# Side-chain swaps in a minibinder against a Frankia DUF3846 protein

The starting design was a 70-residue minibinder, modelled with its strands lying against a DUF3846 domain-containing protein from Frankia.

Target: MSASITGIRLPADRDRPPEVITFRPRDLFLVQGIVGGPIEAVSLIEPAGTLWVNKEGLALRLPVNLRASYLARAANPTRRGVVLLGNALLVGPADAQGRDTSVAPEYRAVLLDDPARVRVDLVSTGDERRVLPVDGTWRNPFAAYAEGLHIAAAFPEAAVRLRPA

Starting binder: MYYDIYSEEITKEEFEELIEKYSKNDSSYEIKEDGSQLFSADTDDRLIVLMYDGKGYFLNEFDKNLNLIR

Predicted starting complex, target first:
Amino acid sequence: MSASITGIRLPADRDRPPEVITFRPRDLFLVQGIVGGPIEAVSLIEPAGTLWVNKEGLALRLPVNLRASYLARAANPTRRGVVLLGNALLVGPADAQGRDTSVAPEYRAVLLDDPARVRVDLVSTGDERRVLPVDGTWRNPFAAYAEGLHIAAAFPEAAVRLRPA
Amino acid sequence: MYYDIYSEEITKEEFEELIEKYSKNDSSYEIKEDGSQLFSADTDDRLIVLMYDGKGYFLNEFDKNLNLIR
């Protein structure tokens, strides 16, 4: 029996906070229940992870999930135009057997631990991970993602990563 | 009573005009295998999302603070 893992539910309704979800790996029924239908994976590079969303979100007219969209754009420089629809589940990267893993601690630290402020780092996603800290702090992590993405327009291979200030 | 907090329904002509208008911005346009379409564009102060779901055409517009404008 596999141990439980931790994910973060990101509702499309911005008035609902991110929520911790504890579940067993490969619990497809739970993940489908969260997103409201068949699932599609969105890969995250830095920090590494997976966002699960509804594969049929456009056909179902699910609302834009701005928080998940900005997080995905931030964590994956190859997906800076991505728009995600509906409720999302954030987990860690798949293991060697294709199972979900727990969400990276970097995401938990800014989304669940509720720091008073966050900082933004631009992180190169090439062969070497170089970090350029951005001046300033933000109260809202998703505003920090949005502003970090604006700055990262000059750095097309950089991920935008948050940390507690 | 009902407002579309997800998107504003627009005409096909408006959809096509807005895609042309915002294609000069940093934008992304995907036409899916089932014929549905998703376009996004970032302007200085807005995120524009245009959608065709196979039946209708829709617009969402968000400001820098992640608020839905329409």

The binder's second and third strands covered target Leu58 and Val83 and made polar contacts with target Arg73. Its fourth strand met target Arg61, Val64 and Leu66, and its second helix reached target Arg14, Tyr70 and Phe142.

All structures and outcomes here came from computation rather than measurement. Each variant was made from the best design so far, called the parent, and its swaps were carried forward only where stated.

## 1. Asp4 to Asn, Leu38 to Ala, Leu47 to Lys

Binder Leu38 rested on target Val83, while Asp4 grazed target Arg61 and Leu47 grazed target Leu66, Tyr70 and Arg73. In the presence of these swaps, predicted binding fell sharply. No reliable pose emerged. Lost hydrophobic cover may have contributed, but no swap was isolated.

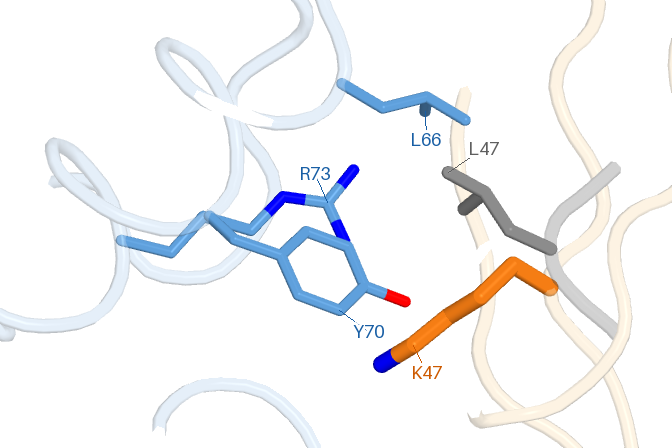
Leu47 to Lys beside target Leu66, Tyr70 and Arg73, with the old side chain gray, the new one orange and target residues blue. Throughout, dashed lines are the polar contacts of just the one model drawn; only those that persist from model to model count as bonds in the text.

## 2. Ser36 to Met, Val49 to Trp, Phe58 to Glu

These binder residues lay against target Leu58, Val83 and Arg61, respectively. When the swaps entered the parent, modelled binding was greatly weakened. The binder could not be placed with confidence, perhaps because of added bulk or the lost phenyl ring.

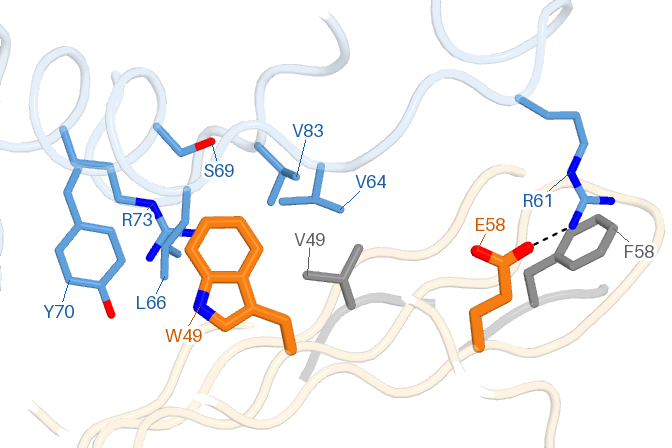
Val49 to Trp and Phe58 to Glu, with target residues including Arg61, Val64 and Val83.

## 3. Gln37 to Ala

Binder Gln37, on the second strand, only brushed target Leu58. With alanine in place, the binder was predicted to match the parent. Ala37 remained marginal, and binder Leu38 gained contact with target Leu58, suggesting that the glutamine contributed little.

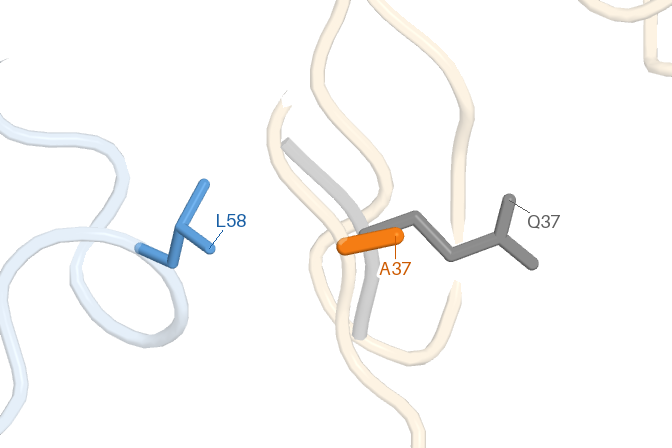
Gln37 to Ala beside target Leu58.

## 4. Ser36 to Trp

Binder Ser36, on the second strand, sat against target Leu58. In the presence of tryptophan, computed binding was severely diminished. No convincing complex formed, probably because the large indole could not fit where serine had.

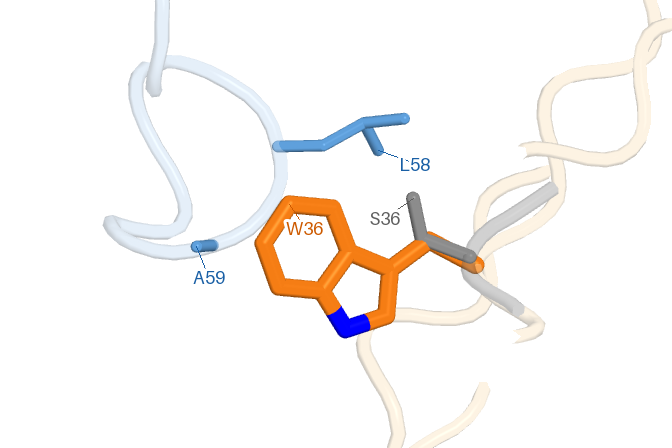
Ser36 to Trp beside target Leu58 and Ala59.

## 5. Leu66 to Gln

The binder's Leu66, in its second helix, nestled against target Leu66, Tyr70 and Phe142, and its backbone hydrogen-bonded to target Arg14. When glutamine was introduced, predicted binding improved, and this variant became the parent.

Gln66 kept those contacts and added a hydrogen bond to the backbone of target Phe142. Its amide plausibly satisfied a polar group that leucine could not. Elsewhere, binder Leu38 gained contact with target Leu58, and binder Asn67 lost its hydrogen bond to target Arg14.

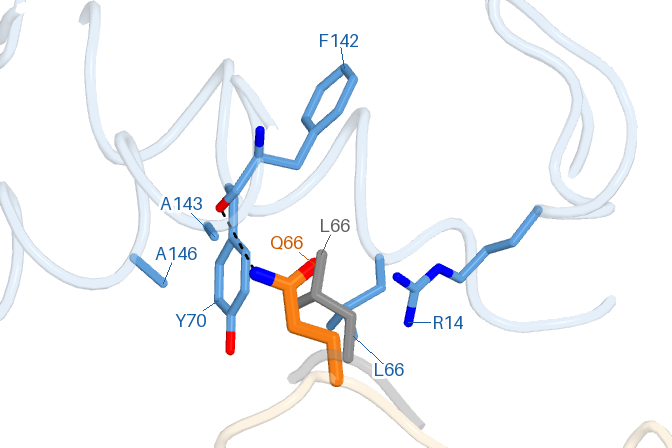
Binder Leu66 to Gln among target Arg14, Leu66, Tyr70 and Phe142.

## 6. Lys32 to Arg

Binder Lys32, on the first strand, leaned on target Leu58. With arginine in place, expected binding was level with the parent's. Arg32 formed a salt bridge with target Glu40 instead, and binder Asn67 regained its bond to target Arg14. The gains and loss may have cancelled.

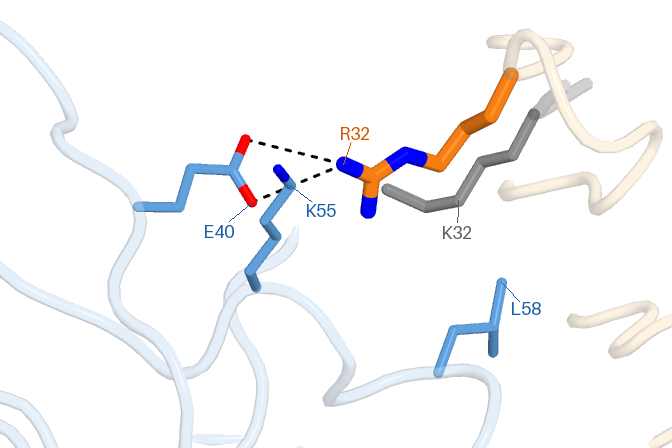
Lys32 to Arg near target Glu40, Lys55 and Leu58.

## 7. Ile5 to Asn

Ile5, in the binder's opening loop, touched target Pro63. In the presence of asparagine, modelled binding appeared unaffected. Asn5 kept the contact, which apparently did not require a hydrophobic side chain.

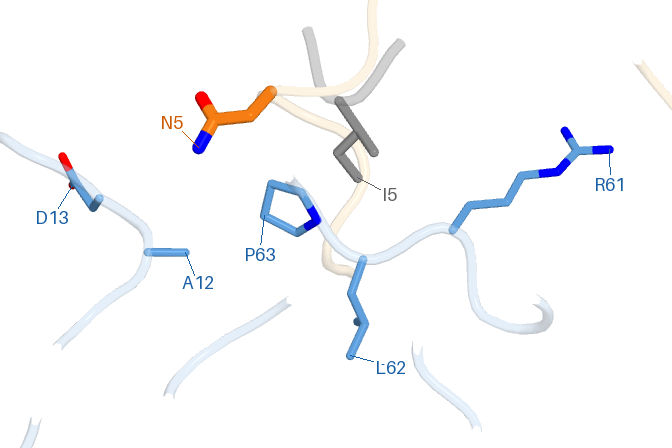
Ile5 to Asn near target Pro63 and its neighbours.

## 8. Asp53 to Met

Asp53, in a binder loop, lay against target Arg61 and formed a salt bridge with it. When methionine was introduced, predicted binding dropped steeply. No dependable pose remained to show whether the cause was removing aspartate or accommodating a longer, hydrophobic chain.

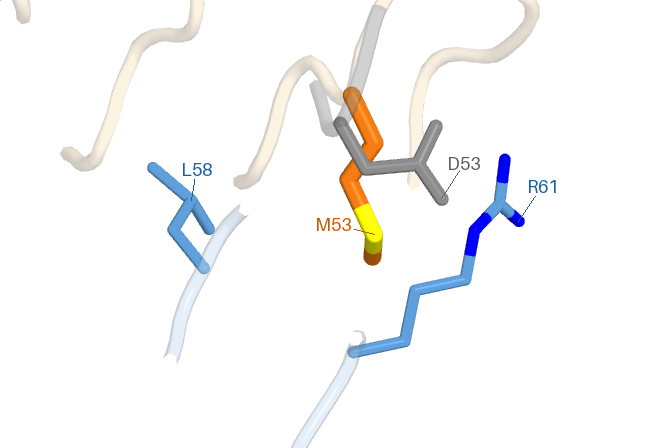
Asp53 to Met beside target Leu58 and Arg61.

## 9. Leu38 to Trp

Binder Leu38, on the second strand, spanned target Leu58 and Val83. With tryptophan in place, the binder was predicted to fall far short of the parent. Its placement became uncertain, suggesting that this hydrophobic patch lacked room for a double ring.

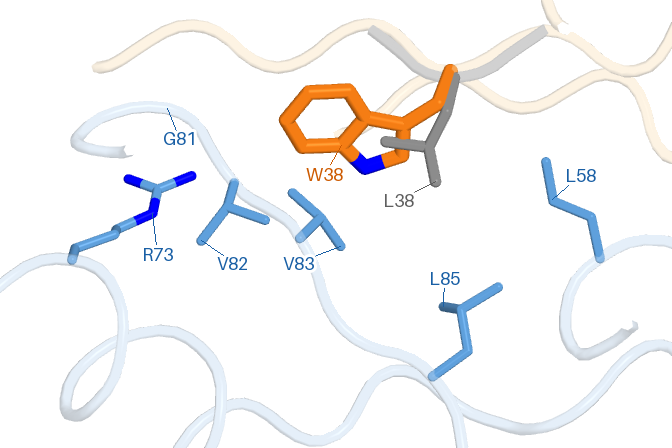
Leu38 to Trp, with the variant laid onto the parent's pose, near target Leu58, Val83 and Leu85.

## 10. Ile5 to Tyr, Ser36 to Val, Phe58 to Trp

These binder residues contacted target Pro63, Leu58 and Arg61, respectively. In the presence of all three swaps, computed binding was much poorer. No trustworthy pose was found. Each swap added bulk, so crowding was plausible at any of them.

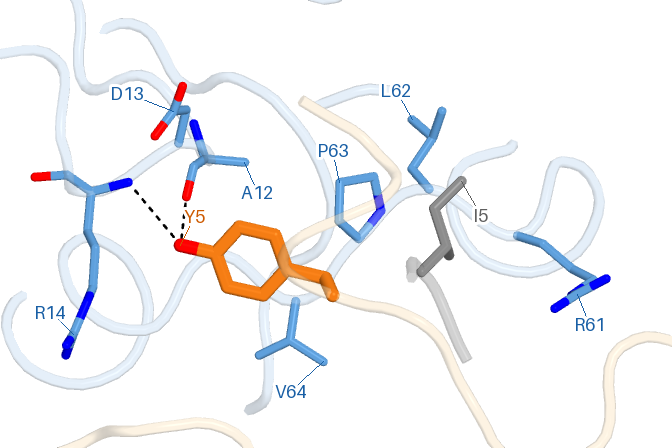
Ile5 to Tyr near target Asp13, Arg61 and Pro63.

## 11. Tyr6 to Ala

Tyr6, in the binder's opening loop, had no lasting target contact. When alanine replaced it, predicted binding was essentially unchanged. Ala6 had none either, although binder Asn67 recovered its hydrogen bond to target Arg14. The ring seemed dispensable.

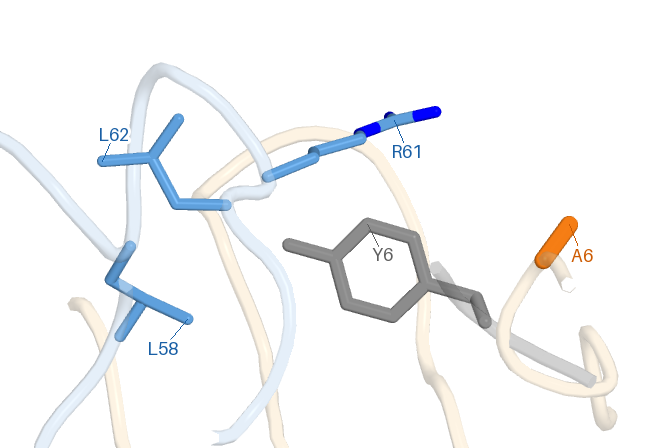
Tyr6 to Ala, with target Leu58, Arg61 and Leu62.

## 12. Ser36 to Asn

Binder Ser36 still abutted target Leu58. With asparagine in place, the binder was predicted to underperform the parent by a wide margin.

Asn36 kept that contact, but binder Ser40 lost its hydrogen bond to target Arg73, and binder Ser28 and Lys32 left target Gly81 and Leu58, respectively. Binder Tyr29 now met target Gly81 and Val82, and binder Leu38 reached target Leu85. Even modest extra bulk seemed to shift the sheet.

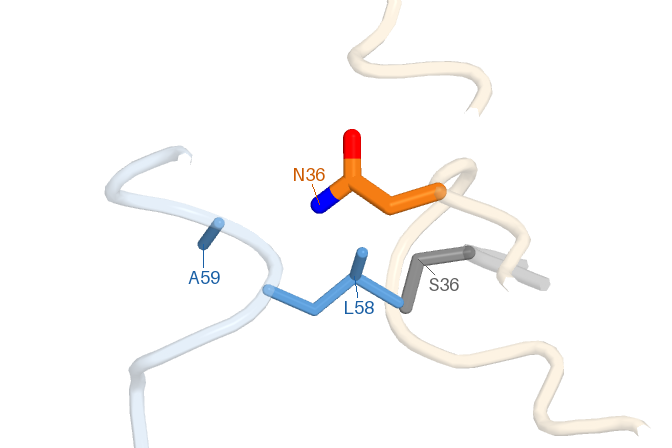
Ser36 to Asn beside target Leu58 and Ala59.

## 13. Tyr6 to Glu, Lys32 to Glu, Ser40 to Tyr

On the binder, Tyr6 had no regular partner, Lys32 touched target Leu58, and Ser40 hydrogen-bonded to target Arg73 and the Gly81 backbone. In the presence of these swaps, modelled binding was greatly diminished. The pose was unresolved. Tyrosine may have disrupted serine's short-range bonds, though the added negative charges could also have mattered.

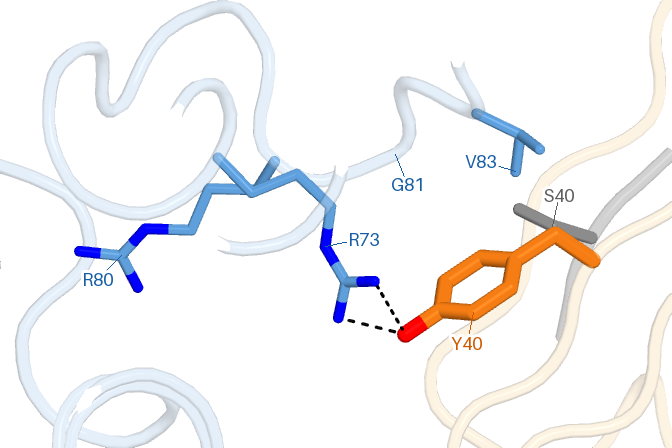
Ser40 to Tyr near target Arg73, Gly81 and Val83.

## 14. Gln37 to Ala

Binder Gln37 skimmed target Leu58, as in variant 3, but the parent now carried Gln66. When alanine was introduced, predicted binding improved, and the swap was kept. Ala37 also just skimmed target Leu58, and binder Lys32 lost its packing there. These contacts did not explain the gain.

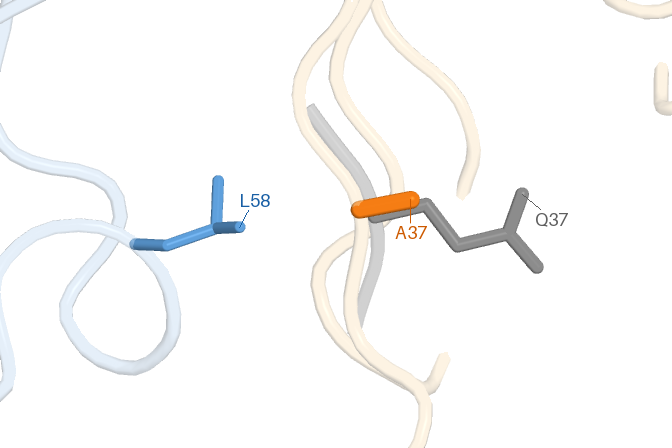
Gln37 to Ala beside target Leu58.

## 15. Gln66 to Gly

Binder Gln66 contacted target Leu66, Tyr70 and Phe142, with hydrogen bonds to target Arg14 and the Phe142 backbone. With glycine in place, the binder was expected to bind less well than the parent. Only its backbone bond to Arg14 survived. The missing side chain probably mattered, and glycine may also have loosened the helix.

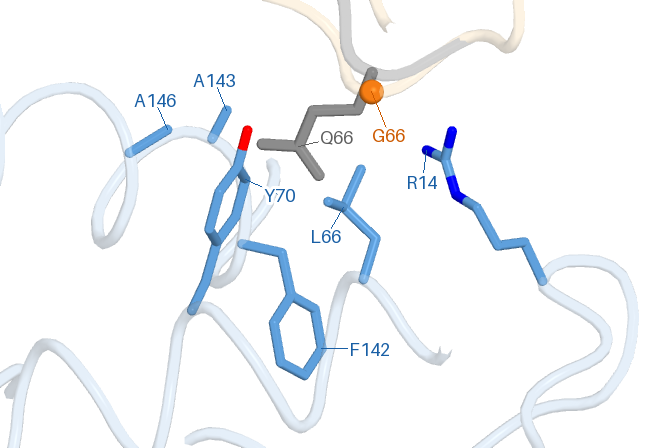
Gln66 to Gly among target Arg14, Leu66, Tyr70 and Phe142.

## 16. Met1 to Asn

The binder's Met1 made no consistent target contact. In the presence of asparagine, computed binding held steady. Asn1 also stayed free, as might be expected at a chain end, while binder Lys32 settled back onto target Leu58.

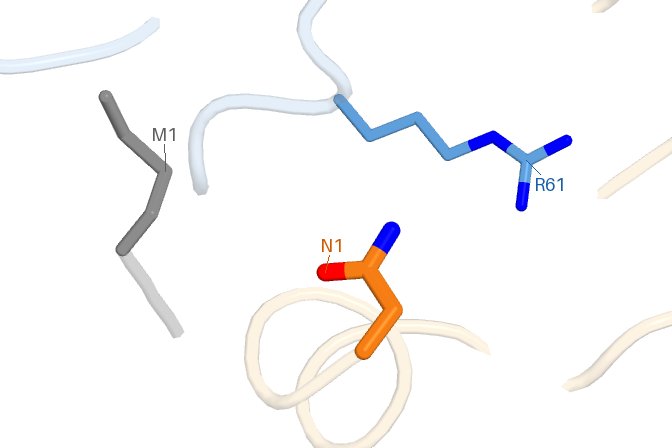
Met1 to Asn, with the parent laid onto the variant's pose and target Arg61 drawn.

## 17. Asp26 to Lys, Lys32 to Arg, Lys55 to Gly

Binder loop residues Asp26 and Lys55 had no persistent target contacts, and Lys32 grazed target Leu58. When the swaps were introduced, predicted binding weakened drastically. Lys26 brushed target Ala153, and Arg32 again paired with target Glu40, neither explaining the loss. Arg32 had been tolerated in variant 6, which cast suspicion on the loop swaps or the combination.

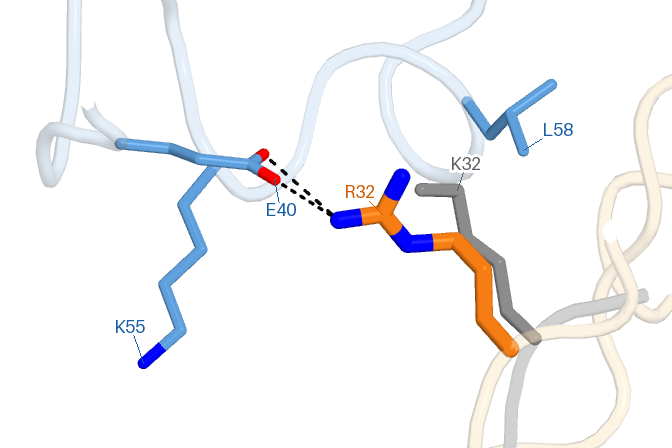
Lys32 to Arg near target Glu40, Lys55 and Leu58.

## 18. Asp53 to Ala

Binder Asp53 formed a salt bridge with target Arg61. With alanine in place, the binder was predicted to roughly equal the parent. Ala53 only lightly touched target Leu58, Ala59 and Arg61. The bridge thus seemed dispensable, pointing to methionine itself as the problem in variant 8, although the parents differed.

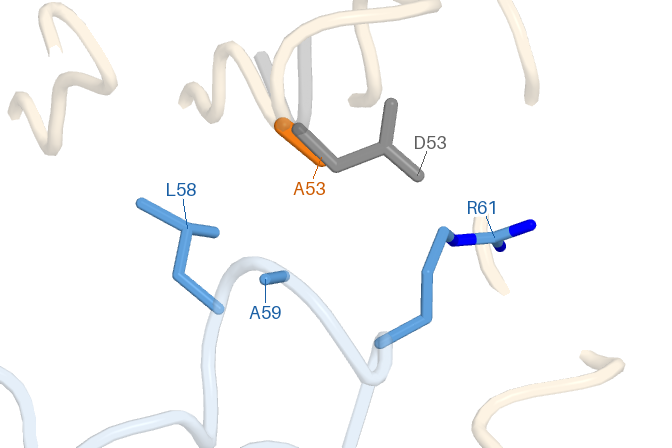
Asp53 to Ala beside target Leu58, Ala59 and Arg61.

## 19. Met1 to Ile, Ile5 to Asn, Phe62 to Ile

Binder Met1 and Ile5 had no stable target contacts in this parent, while Phe62, on the fourth strand, covered target Val64 and Leu66. In the presence of these swaps, modelled binding was enhanced, and all three were kept.

Ile62 retained both contacts, and Ile1 and Asn5 grazed target Asp15 and Pro63, respectively. Binder Asp42 gained a hydrogen bond to target Tyr70, binder Val49 reached target Val64, and binder Asn67 met target Arg14. Binder Gln66 lost its packing against target Leu66 and Tyr70 and its bond to target Phe142. The smaller Ile62 may have let the interface resettle, but no swap could be credited alone.

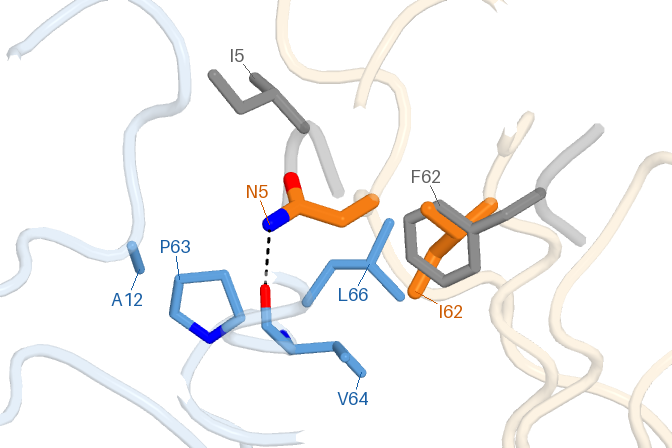
Phe62 to Ile and Ile5 to Asn near target Pro63, Val64 and Leu66.

## The resulting design and what the target favored

Variant 19 was the best overall, with a confidently modelled interface and far better predicted binding than the start. It carried Met1 to Ile, Ile5 to Asn, Gln37 to Ala, Phe62 to Ile and Leu66 to Gln.

Final binder: IYYDNYSEEITKEEFEELIEKYSKNDSSYEIKEDGSALFSADTDDRLIVLMYDGKGYFLNEIDKNQNLIR

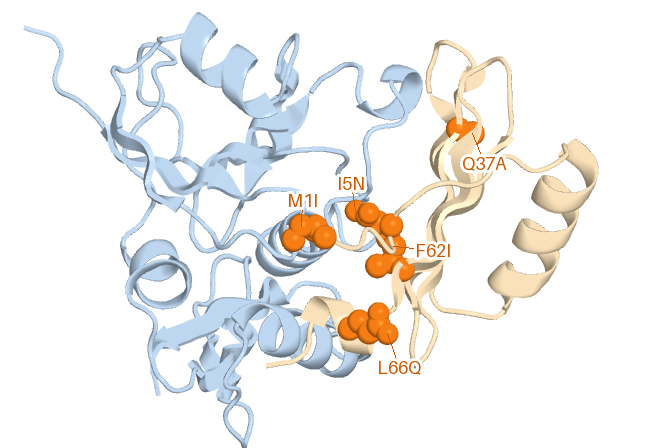
The final complex, with the target pale blue, the binder pale orange and side chains that differ from the start as orange spheres.

The predictions favored a sheet bearing medium-sized hydrophobic side chains: binder Leu38, Leu47, Val49, Met51 and Ile62 together covered target Leu58, Val64, Leu66 and Val83. Beside them, binder Phe58 lay against target Arg61, and the binder's short, polar Ser40 and Asp42 held target Arg73, with further bonds to target Gly81 and Tyr70. Of these binder positions, only 38 was tested alone.

At binder position 66, glutamine was favored over leucine or glycine. In the final model, however, binder Leu68 occupied the patch of target Leu66, Tyr70, Phe142 and Ala143, and the backbones of binder Leu68 and Ile69 hydrogen-bonded to target Asn140.

The predictions also favored small residues near target Leu58: serine at binder position 36 and, once Gln66 was present, alanine at 37. They gave no clear reward for salt bridges to target Glu40 or Arg61, and argued against enlarging binder Ser36, placing tryptophan at 38 or placing methionine at 53.